Scientist: This site on a DUF1439 domain-containing protein from Pseudomonadota is rich in leucine, valine and aromatic side chains, with polar and charged groups among them. How does a helical minibinder of 63 residues cover the greasy surface while accommodating those groups?

The target sequence is: MHRRSLLNHLTAACALASLPGLAQAQAQPRWTVPLEQLQERVAQRFPLRYPVQGMLDLTVHTPQLAALPAANRLSAAMAVDAAGQALRRAHSGQLVVEFALRYEPSDRTVRAHQLRLARLQFPTLQPAVVELLNVYGPALAQQSLMEVVLHQVKPQELALLDGLGLQPGPLVVTERGVTVEMVPAAPVRSPG

The starting binder is: SPTIKERQDRAADAIFKALREVDEEIEREGASKELRAKRERIEVIGIGMHALLHVYNHVQNNA

Modelled complex:
Amino acid sequence: MHRRSLLNHLTAACALASLPGLAQAQAQPRWTVPLEQLQERVAQRFPLRYPVQGMLDLTVHTPQLAALPAANRLSAAMAVDAAGQALRRAHSGQLVVEFALRYEPSDRTVRAHQLRLARLQFPTLQPAVVELLNVYGPALAQQSLMEVVLHQVKPQELALLDGLGLQPGPLVVTERGVTVEMVPAAPVRSPG
Amino acid sequence: SPTIKERQDRAADAIFKALREVDEEIEREGASKELRAKRERIEVIGIGMHALLHVYNHVQNNA
Repeated sequence: MHRRSLLNHLTAACALASLPGLAQAQAQPRWTVPLEQLQERVAQRFPLRYPVQGMLDLTVHTPQLAALPAANRLSAAMAVDAAGQALRRAHSGQLVVEFALRYEPSDRTVRAHQLRLARLQFPTLQPAVVELLNVYGPALAQQSLMEVVLHQVKPQELALLDGLGLQPGPLVVTERGVTVEMVPAAPVRSPG
Repeated sequence: SPTIKERQDRAADAIFKALREVDEEIEREGASKELRAKRERIEVIGIGMHALLHVYNHVQNNA
């Protein structure tokens, strides 16, 4: 086999790769993660107990997830019980938070971000207090600026994508759960 | 920038300070219905704020 023959094959291959019209219109693969599956994963670590300086003891119960497709967000509703010597009595109520979803390619995680307090409901609360918390709760969450990792994408889940040159693209919330469109991957050389 | 624990401690300090101020007002003026309602309102604000911060911290620690 002559080196001139190899160079001629490489030249012909480059010319074919440059032909217009070889790009295919783009039925991208899509995955849907059912809301019930997200619910089960989020719920694995509940209930939670949080002592606050020995004065307040909080219990946060298993969240119930709901889809908010018009906003492209999820919500999580959690029962909250509170007791401790800072309180004149025990309290029971509900905490509802909303969040968007984001895929971070550098560490291949799905994250909750832009977390916001949507509702705080206790039987003895006046509507004015709920409105005050709705004004200031989101500001506190945003000032935390911490994204919450919901899922680490496993190597097995990636093996097919890597073989196809694909990565997760935009995350879309639907009534059934979260739909992920797969898009062409770029090489990732900078672990973060 | 402050750690999660530092944020939680500052929020706790602010809520407990507000509760002490209401308790001082109750001592001066008596435990009227209005002052009891004010205290309960601050209690629930503190509960909501700390519950939100602790839920956020829980997911962080288990990622």

Colleague: Mostly through its second helix, with some help from the first. Every structure and binding effect here is computed, and none is measured. Each design is compared with the parent sequence, meaning the best one so far.

Scientist: Could V to L at position 44 give the binder a tighter hold on the target?

Colleague: No, the predicted hold stays similar. In the second helix, valine rests against the target's L120, F122 and L125. The longer leucine trades L120 for H91, and binder I45 picks up target L132. It looks like an even exchange, so the parent sequence stays.

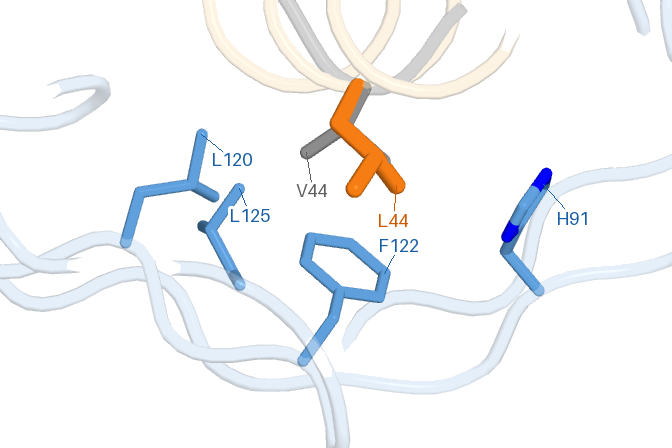
V to L at position 44, with the old side chain gray, the new one orange, and target H91, L120, F122 and L125 blue. Here and below, any dashes link polar atoms that lie close in one sampled model; only those that persist from model to model count as bonds in the text.

Scientist: Assume D to W at position 23 is introduced. Is binding predicted to drop?

Colleague: Yes, it's predicted to drop sharply. This first-helix aspartate has no stable contact with the target, and the tryptophan design cannot be placed reliably, so the contacts don't explain the loss.

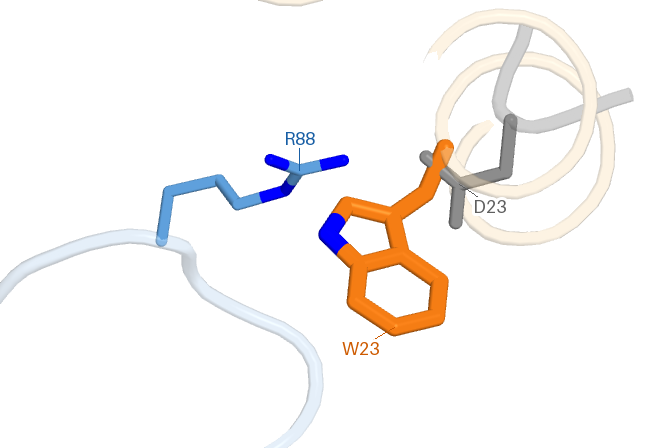
D to W at position 23, laid onto the parent's pose, with target R88.

Scientist: What is your best estimate for A to L at position 51: does it strengthen, weaken or preserve binding?

Colleague: Preserves it, by this prediction. The second-helix alanine only grazes the target's L58, V60, V80 and L95. Leucine reaches far enough to settle against L58 and V80, but the added nonpolar contact brings no clear advantage, and alanine stays.

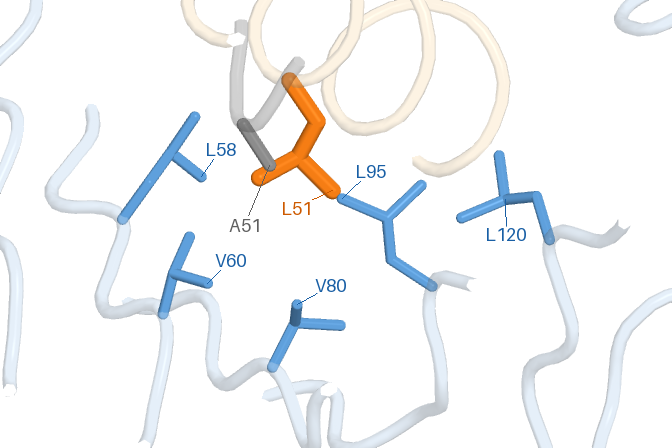
A to L at position 51, with target L58, V60, V80 and L95.

Scientist: Could R to L at position 7 tighten the hold?

Colleague: No, the modelled hold is much the same. Arginine in the first helix just brushes target S144, and leucine just brushes target L140, so neither seems to contribute much. Elsewhere, binder H54 meets target R49, while binder D9 loses its hydrogen bond to target Q53.

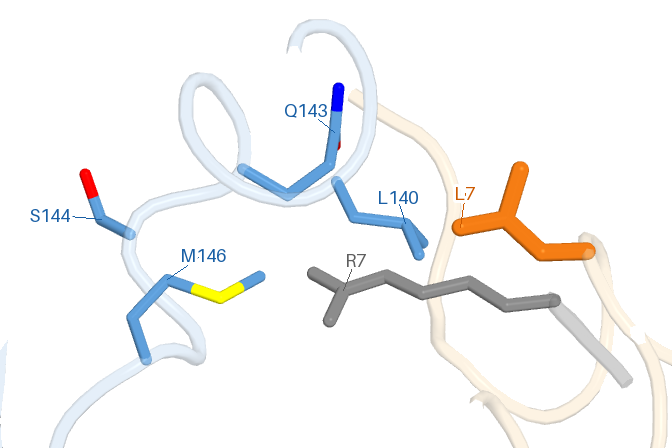
R to L at position 7, with target L140, Q143, S144 and M146.

Scientist: Suppose the substitution is R to D at position 39. Is binding predicted to fall?

Colleague: Yes, predicted to fall a long way. This second-helix arginine hydrogen-bonds to the backbone of target A86 and lies against target R88. Aspartate is much shorter and cannot donate such a bond, which may be the cause, although its design has no trustworthy placement.

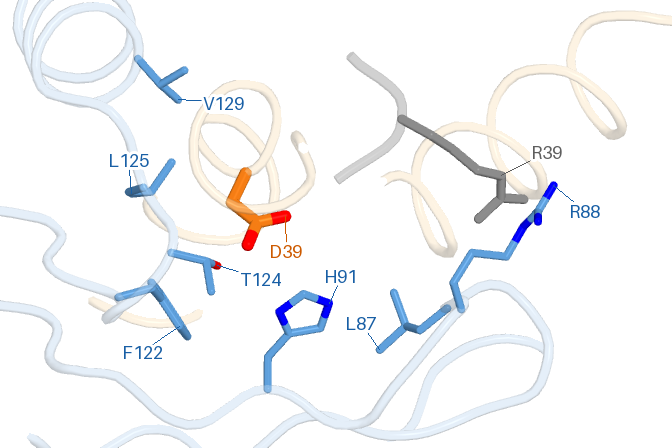
R to D at position 39, laid onto the parent's pose, with target L87, R88 and H91.

Scientist: Would you estimate that D to N at position 9 strengthens, weakens or preserves binding?

Colleague: Preserves it, as computed. The first-helix aspartate hydrogen-bonds to target Q53, whereas the neutral asparagine hardly touches it. That bond appears dispensable.

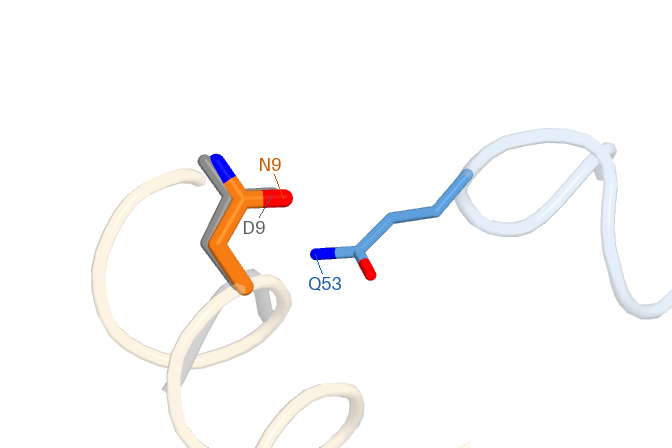
D to N at position 9, with target Q53.

Scientist: Could R to P at position 7 give a firmer hold?

Colleague: No, the predicted hold stays similar. Proline sits against target A141, replacing arginine's faint touch on S144. Binder D13 loses its hydrogen bond to target Q53, and binder A63 leaves target V149. Proline often disrupts helices, yet this position seems to tolerate it as it does leucine.

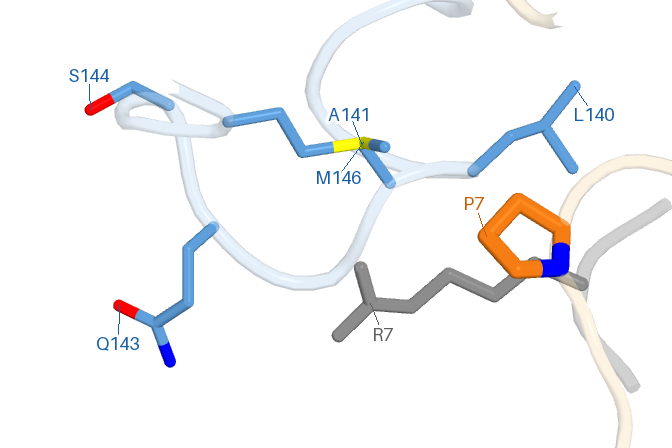
R to P at position 7, with target L140, A141, S144 and M146.

Scientist: Assume Y to F at position 56. Is binding predicted to drop?

Colleague: No, predicted to stay level. The second-helix tyrosine lies against target M146 and V148. Without the hydroxyl, the ring keeps V148 and exchanges M146 for target V97 and L115. Binder V55 gains target F46, and binder D13 loses its bond to target Q53. The hydroxyl seems unnecessary on this nonpolar patch.

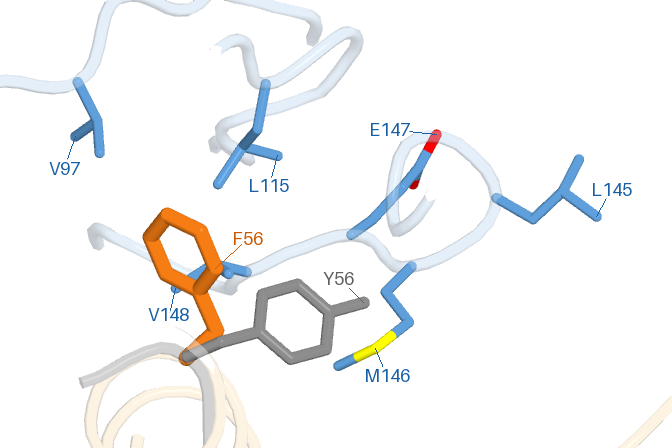
Y to F at position 56, with target V97, L115, M146 and V148.

Scientist: By your best estimate, does E to R at position 40 strengthen, weaken or preserve binding?

Colleague: Weakens it, by this prediction. The second-helix glutamate forms a salt bridge with target R89 and leans on target H91. Reversing the charge plausibly turns attraction into repulsion, though the new design's position is uncertain. The starting binder is still the parent sequence.

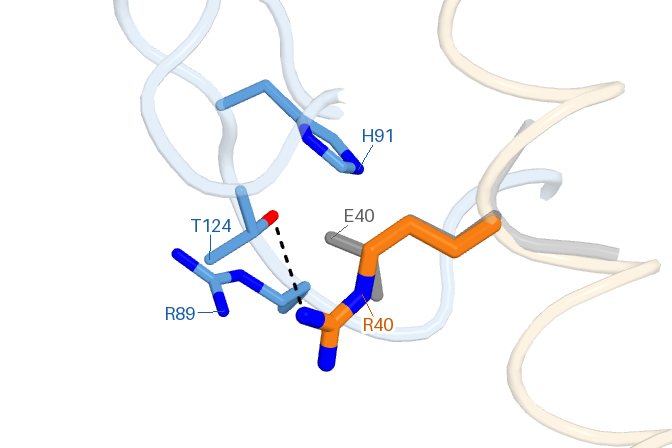
E to R at position 40, with target R89, H91 and T124.

Scientist: Could R to A at position 41 give the binder a tighter hold?

Colleague: Yes, a far tighter predicted hold, and this becomes the parent sequence. Arginine only skims target Q126, while alanine nestles against target L132. The binder's R7, A37 and E40 gain contact with the target's M146, A128 and L125, respectively. Binder D9 and D13 lose their bonds to target Q53, and binder I45 leaves target V129. My inference is that removing a long, charged side chain lets the second helix sit better against a nonpolar stretch of target helix.

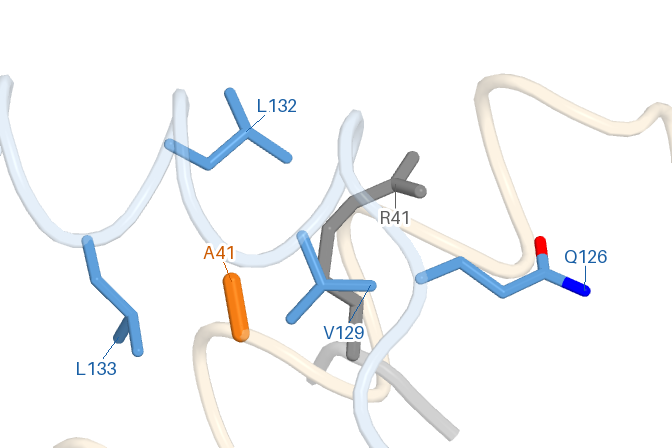
R to A at position 41, with target Q126, V129, L132 and L133.

Scientist: Suppose E to V at position 43 is added. Is binding predicted to drop?

Colleague: Yes, predicted to drop steeply. This second-helix glutamate lies along target L87 and R88, hydrogen-bonding to the R88 backbone and to target H91. Valine touches L87 and H91, but its side chain cannot form those bonds, which probably explains much of the loss. Binder E40, I47 and M49 also lose their packing against target H91, L87 and Q143, respectively.

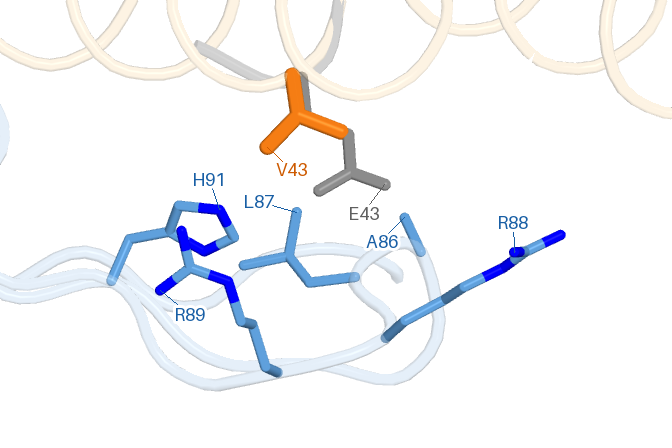
E to V at position 43, with target L87, R88 and H91.

Scientist: What is your estimate for Q to I at position 60: stronger, weaker or unchanged binding?

Colleague: Much weaker, as modelled. Near the end of the second helix, glutamine rests on target V149 and hydrogen-bonds to its backbone. Isoleucine scarcely reaches it. Binder I45 gains target L140, but binder M49 and V59 leave target Q143 and L150, and binder N62 loses its bond to target R45. The backbone of this target strand seems to favor a polar partner.

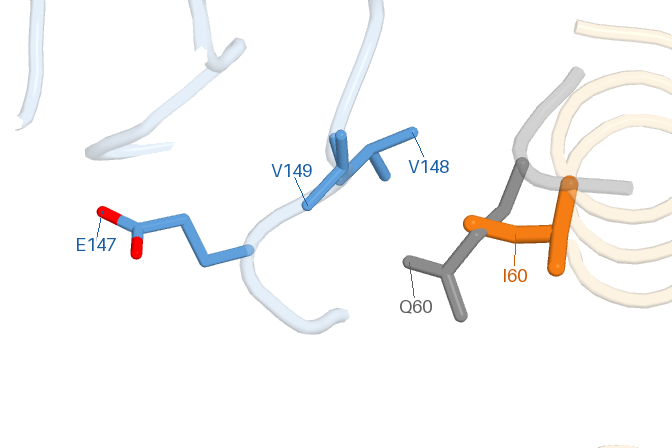
Q to I at position 60, with target E147, V148 and V149.

Scientist: Could Y to A at position 56 tighten the hold?

Colleague: Yes, a tighter hold is predicted, and A56 joins A41 in the parent sequence. Tyrosine here contacts target L115, M146 and V148, and alanine keeps only V148. Binder L53 now meets target M146, while binder I4, E43 and A63 lose packing against target M146, R88 and H151, respectively. Since phenylalanine makes little difference in the earlier parent, the ring's bulk may be the hindrance.

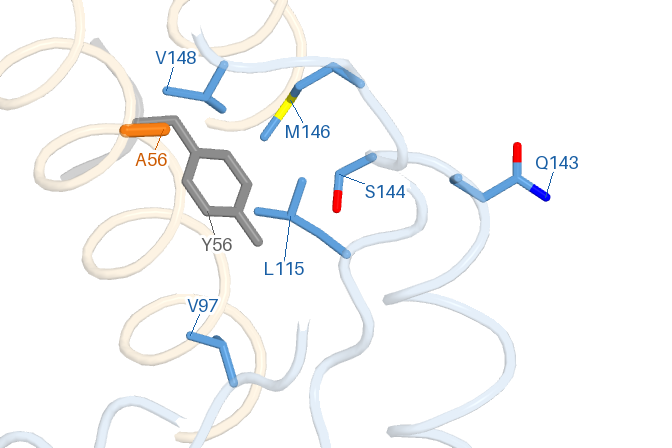
Y to A at position 56, with target L115, M146 and V148.

Scientist: Assume I to F at position 47 is introduced. Is binding predicted to decline?

Colleague: Yes, predicted to decline greatly. Midway along the second helix, isoleucine fits among target L58, A82, L87, H91 and F122. Phenylalanine keeps all but L87, and binder A56 gains target M146. Such modest changes hardly explain so large a loss, but a broad, flat ring may suit this pocket less well than a branched chain.

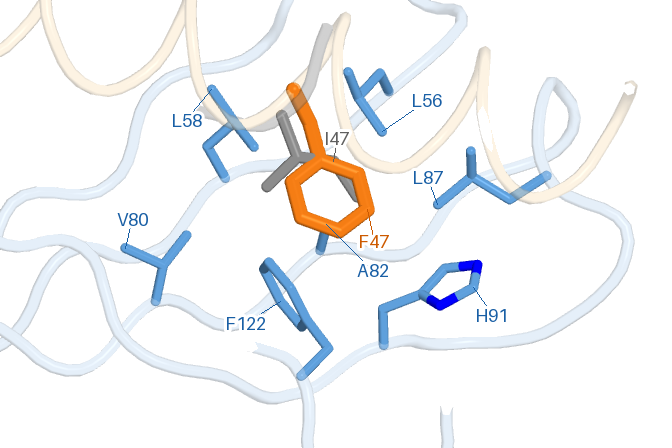
I to F at position 47, with target L58, A82, L87, H91 and F122.

Scientist: Would you expect H to Y at position 54 to strengthen, weaken or preserve binding?

Colleague: Preserve it, by this prediction. The second-helix histidine lies against target L48 and Y50. Tyrosine keeps both, touches target R49 and hydrogen-bonds to its backbone. Binder I4 and E43 regain packing against target M146 and R88, and the backbone of binder N62 bonds to target R45. These additions bring no clear benefit, so histidine stays.

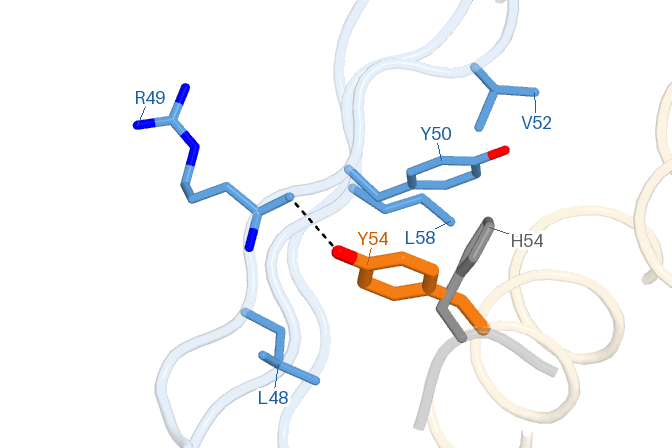
H to Y at position 54, with target L48, R49 and Y50.

Scientist: Could H to F at position 50 give a tighter hold?

Colleague: Yes, the modelled hold is tighter, and F50 enters the parent sequence. Histidine in the second helix contacts target V52, whereas phenylalanine spans target Y50, V52 and L56. Binder F16 gains target L56, binder V44 trades target L120 for H91, and binder I47 and A51 leave target L58 and V80. A larger, nonpolar ring probably matches this greasy patch better than polar histidine.

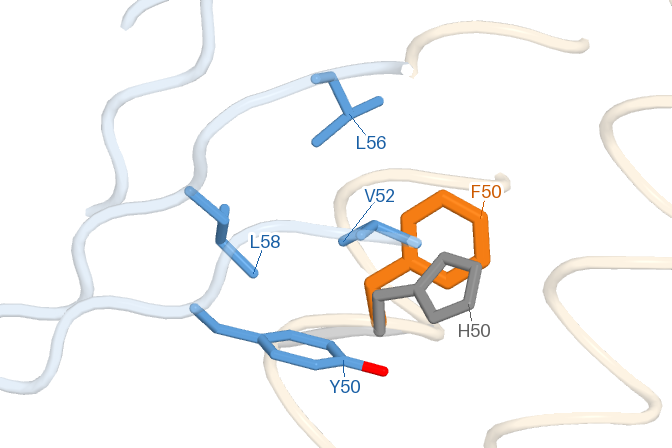
H to F at position 50, with target Y50, V52, L56 and L58.

Scientist: Assume I to Y at position 45. Is binding predicted to drop?

Colleague: No, it's predicted to stay level. The second-helix isoleucine contacts L133 and Y136 on a target helix. Tyrosine keeps Y136 and exchanges L133 for L140, apparently an even trade, so isoleucine stays.

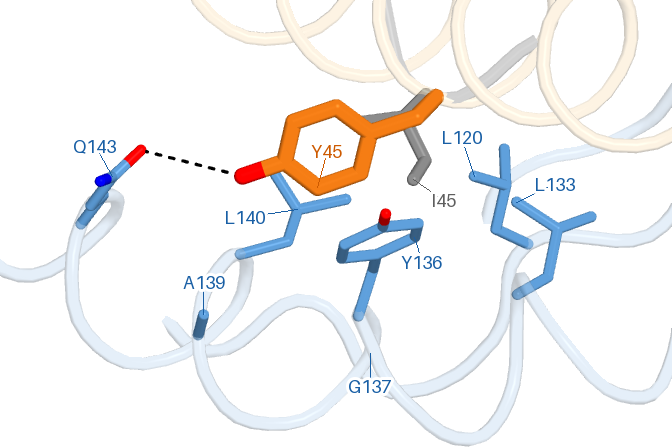
I to Y at position 45, with target L133, Y136 and L140.

Scientist: Which design comes out best overall?

Colleague: The one combining R to A at position 41, Y to A at position 56 and H to F at position 50. It is predicted to bind far better than the start, and its interface is modelled with confidence.

Its sequence is: SPTIKERQDRAADAIFKALREVDEEIEREGASKELRAKREAIEVIGIGMFALLHVANHVQNNA

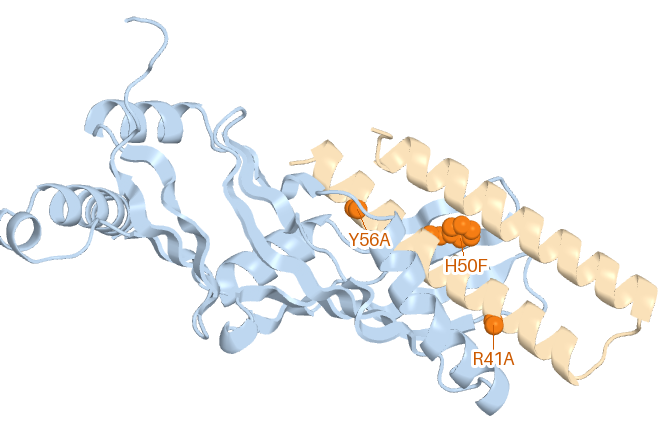
The whole final complex, with the target pale blue, the binder pale orange, and side chains that differ from the start as orange spheres.

Scientist: So what does this target want from a binder?

Colleague: The predictions favor a helix with a well-fitted nonpolar middle and polar anchors on either side. In the middle, they favor the binder's branched I47 in the pocket by target L87 and F122, and its aromatic F50 against target Y50, V52 and L56. Small side chains are preferred at binder positions 41 and 56, facing target L132 and V148.

The favored anchors are binder R39, E43 and Q60, which hydrogen-bond to the target backbone at A86, R88 and V149, together with binder E40 opposite target R89. The predictions argue against reversing the charge at binder position 39 or 40, putting branched nonpolar residues at 43 or 60, and using phenylalanine at 47 or tryptophan at 23. Binder positions 7, 9, 44, 45, 51 and 54 tolerate the substitutions discussed, but extra contacts there do not by themselves improve predicted binding.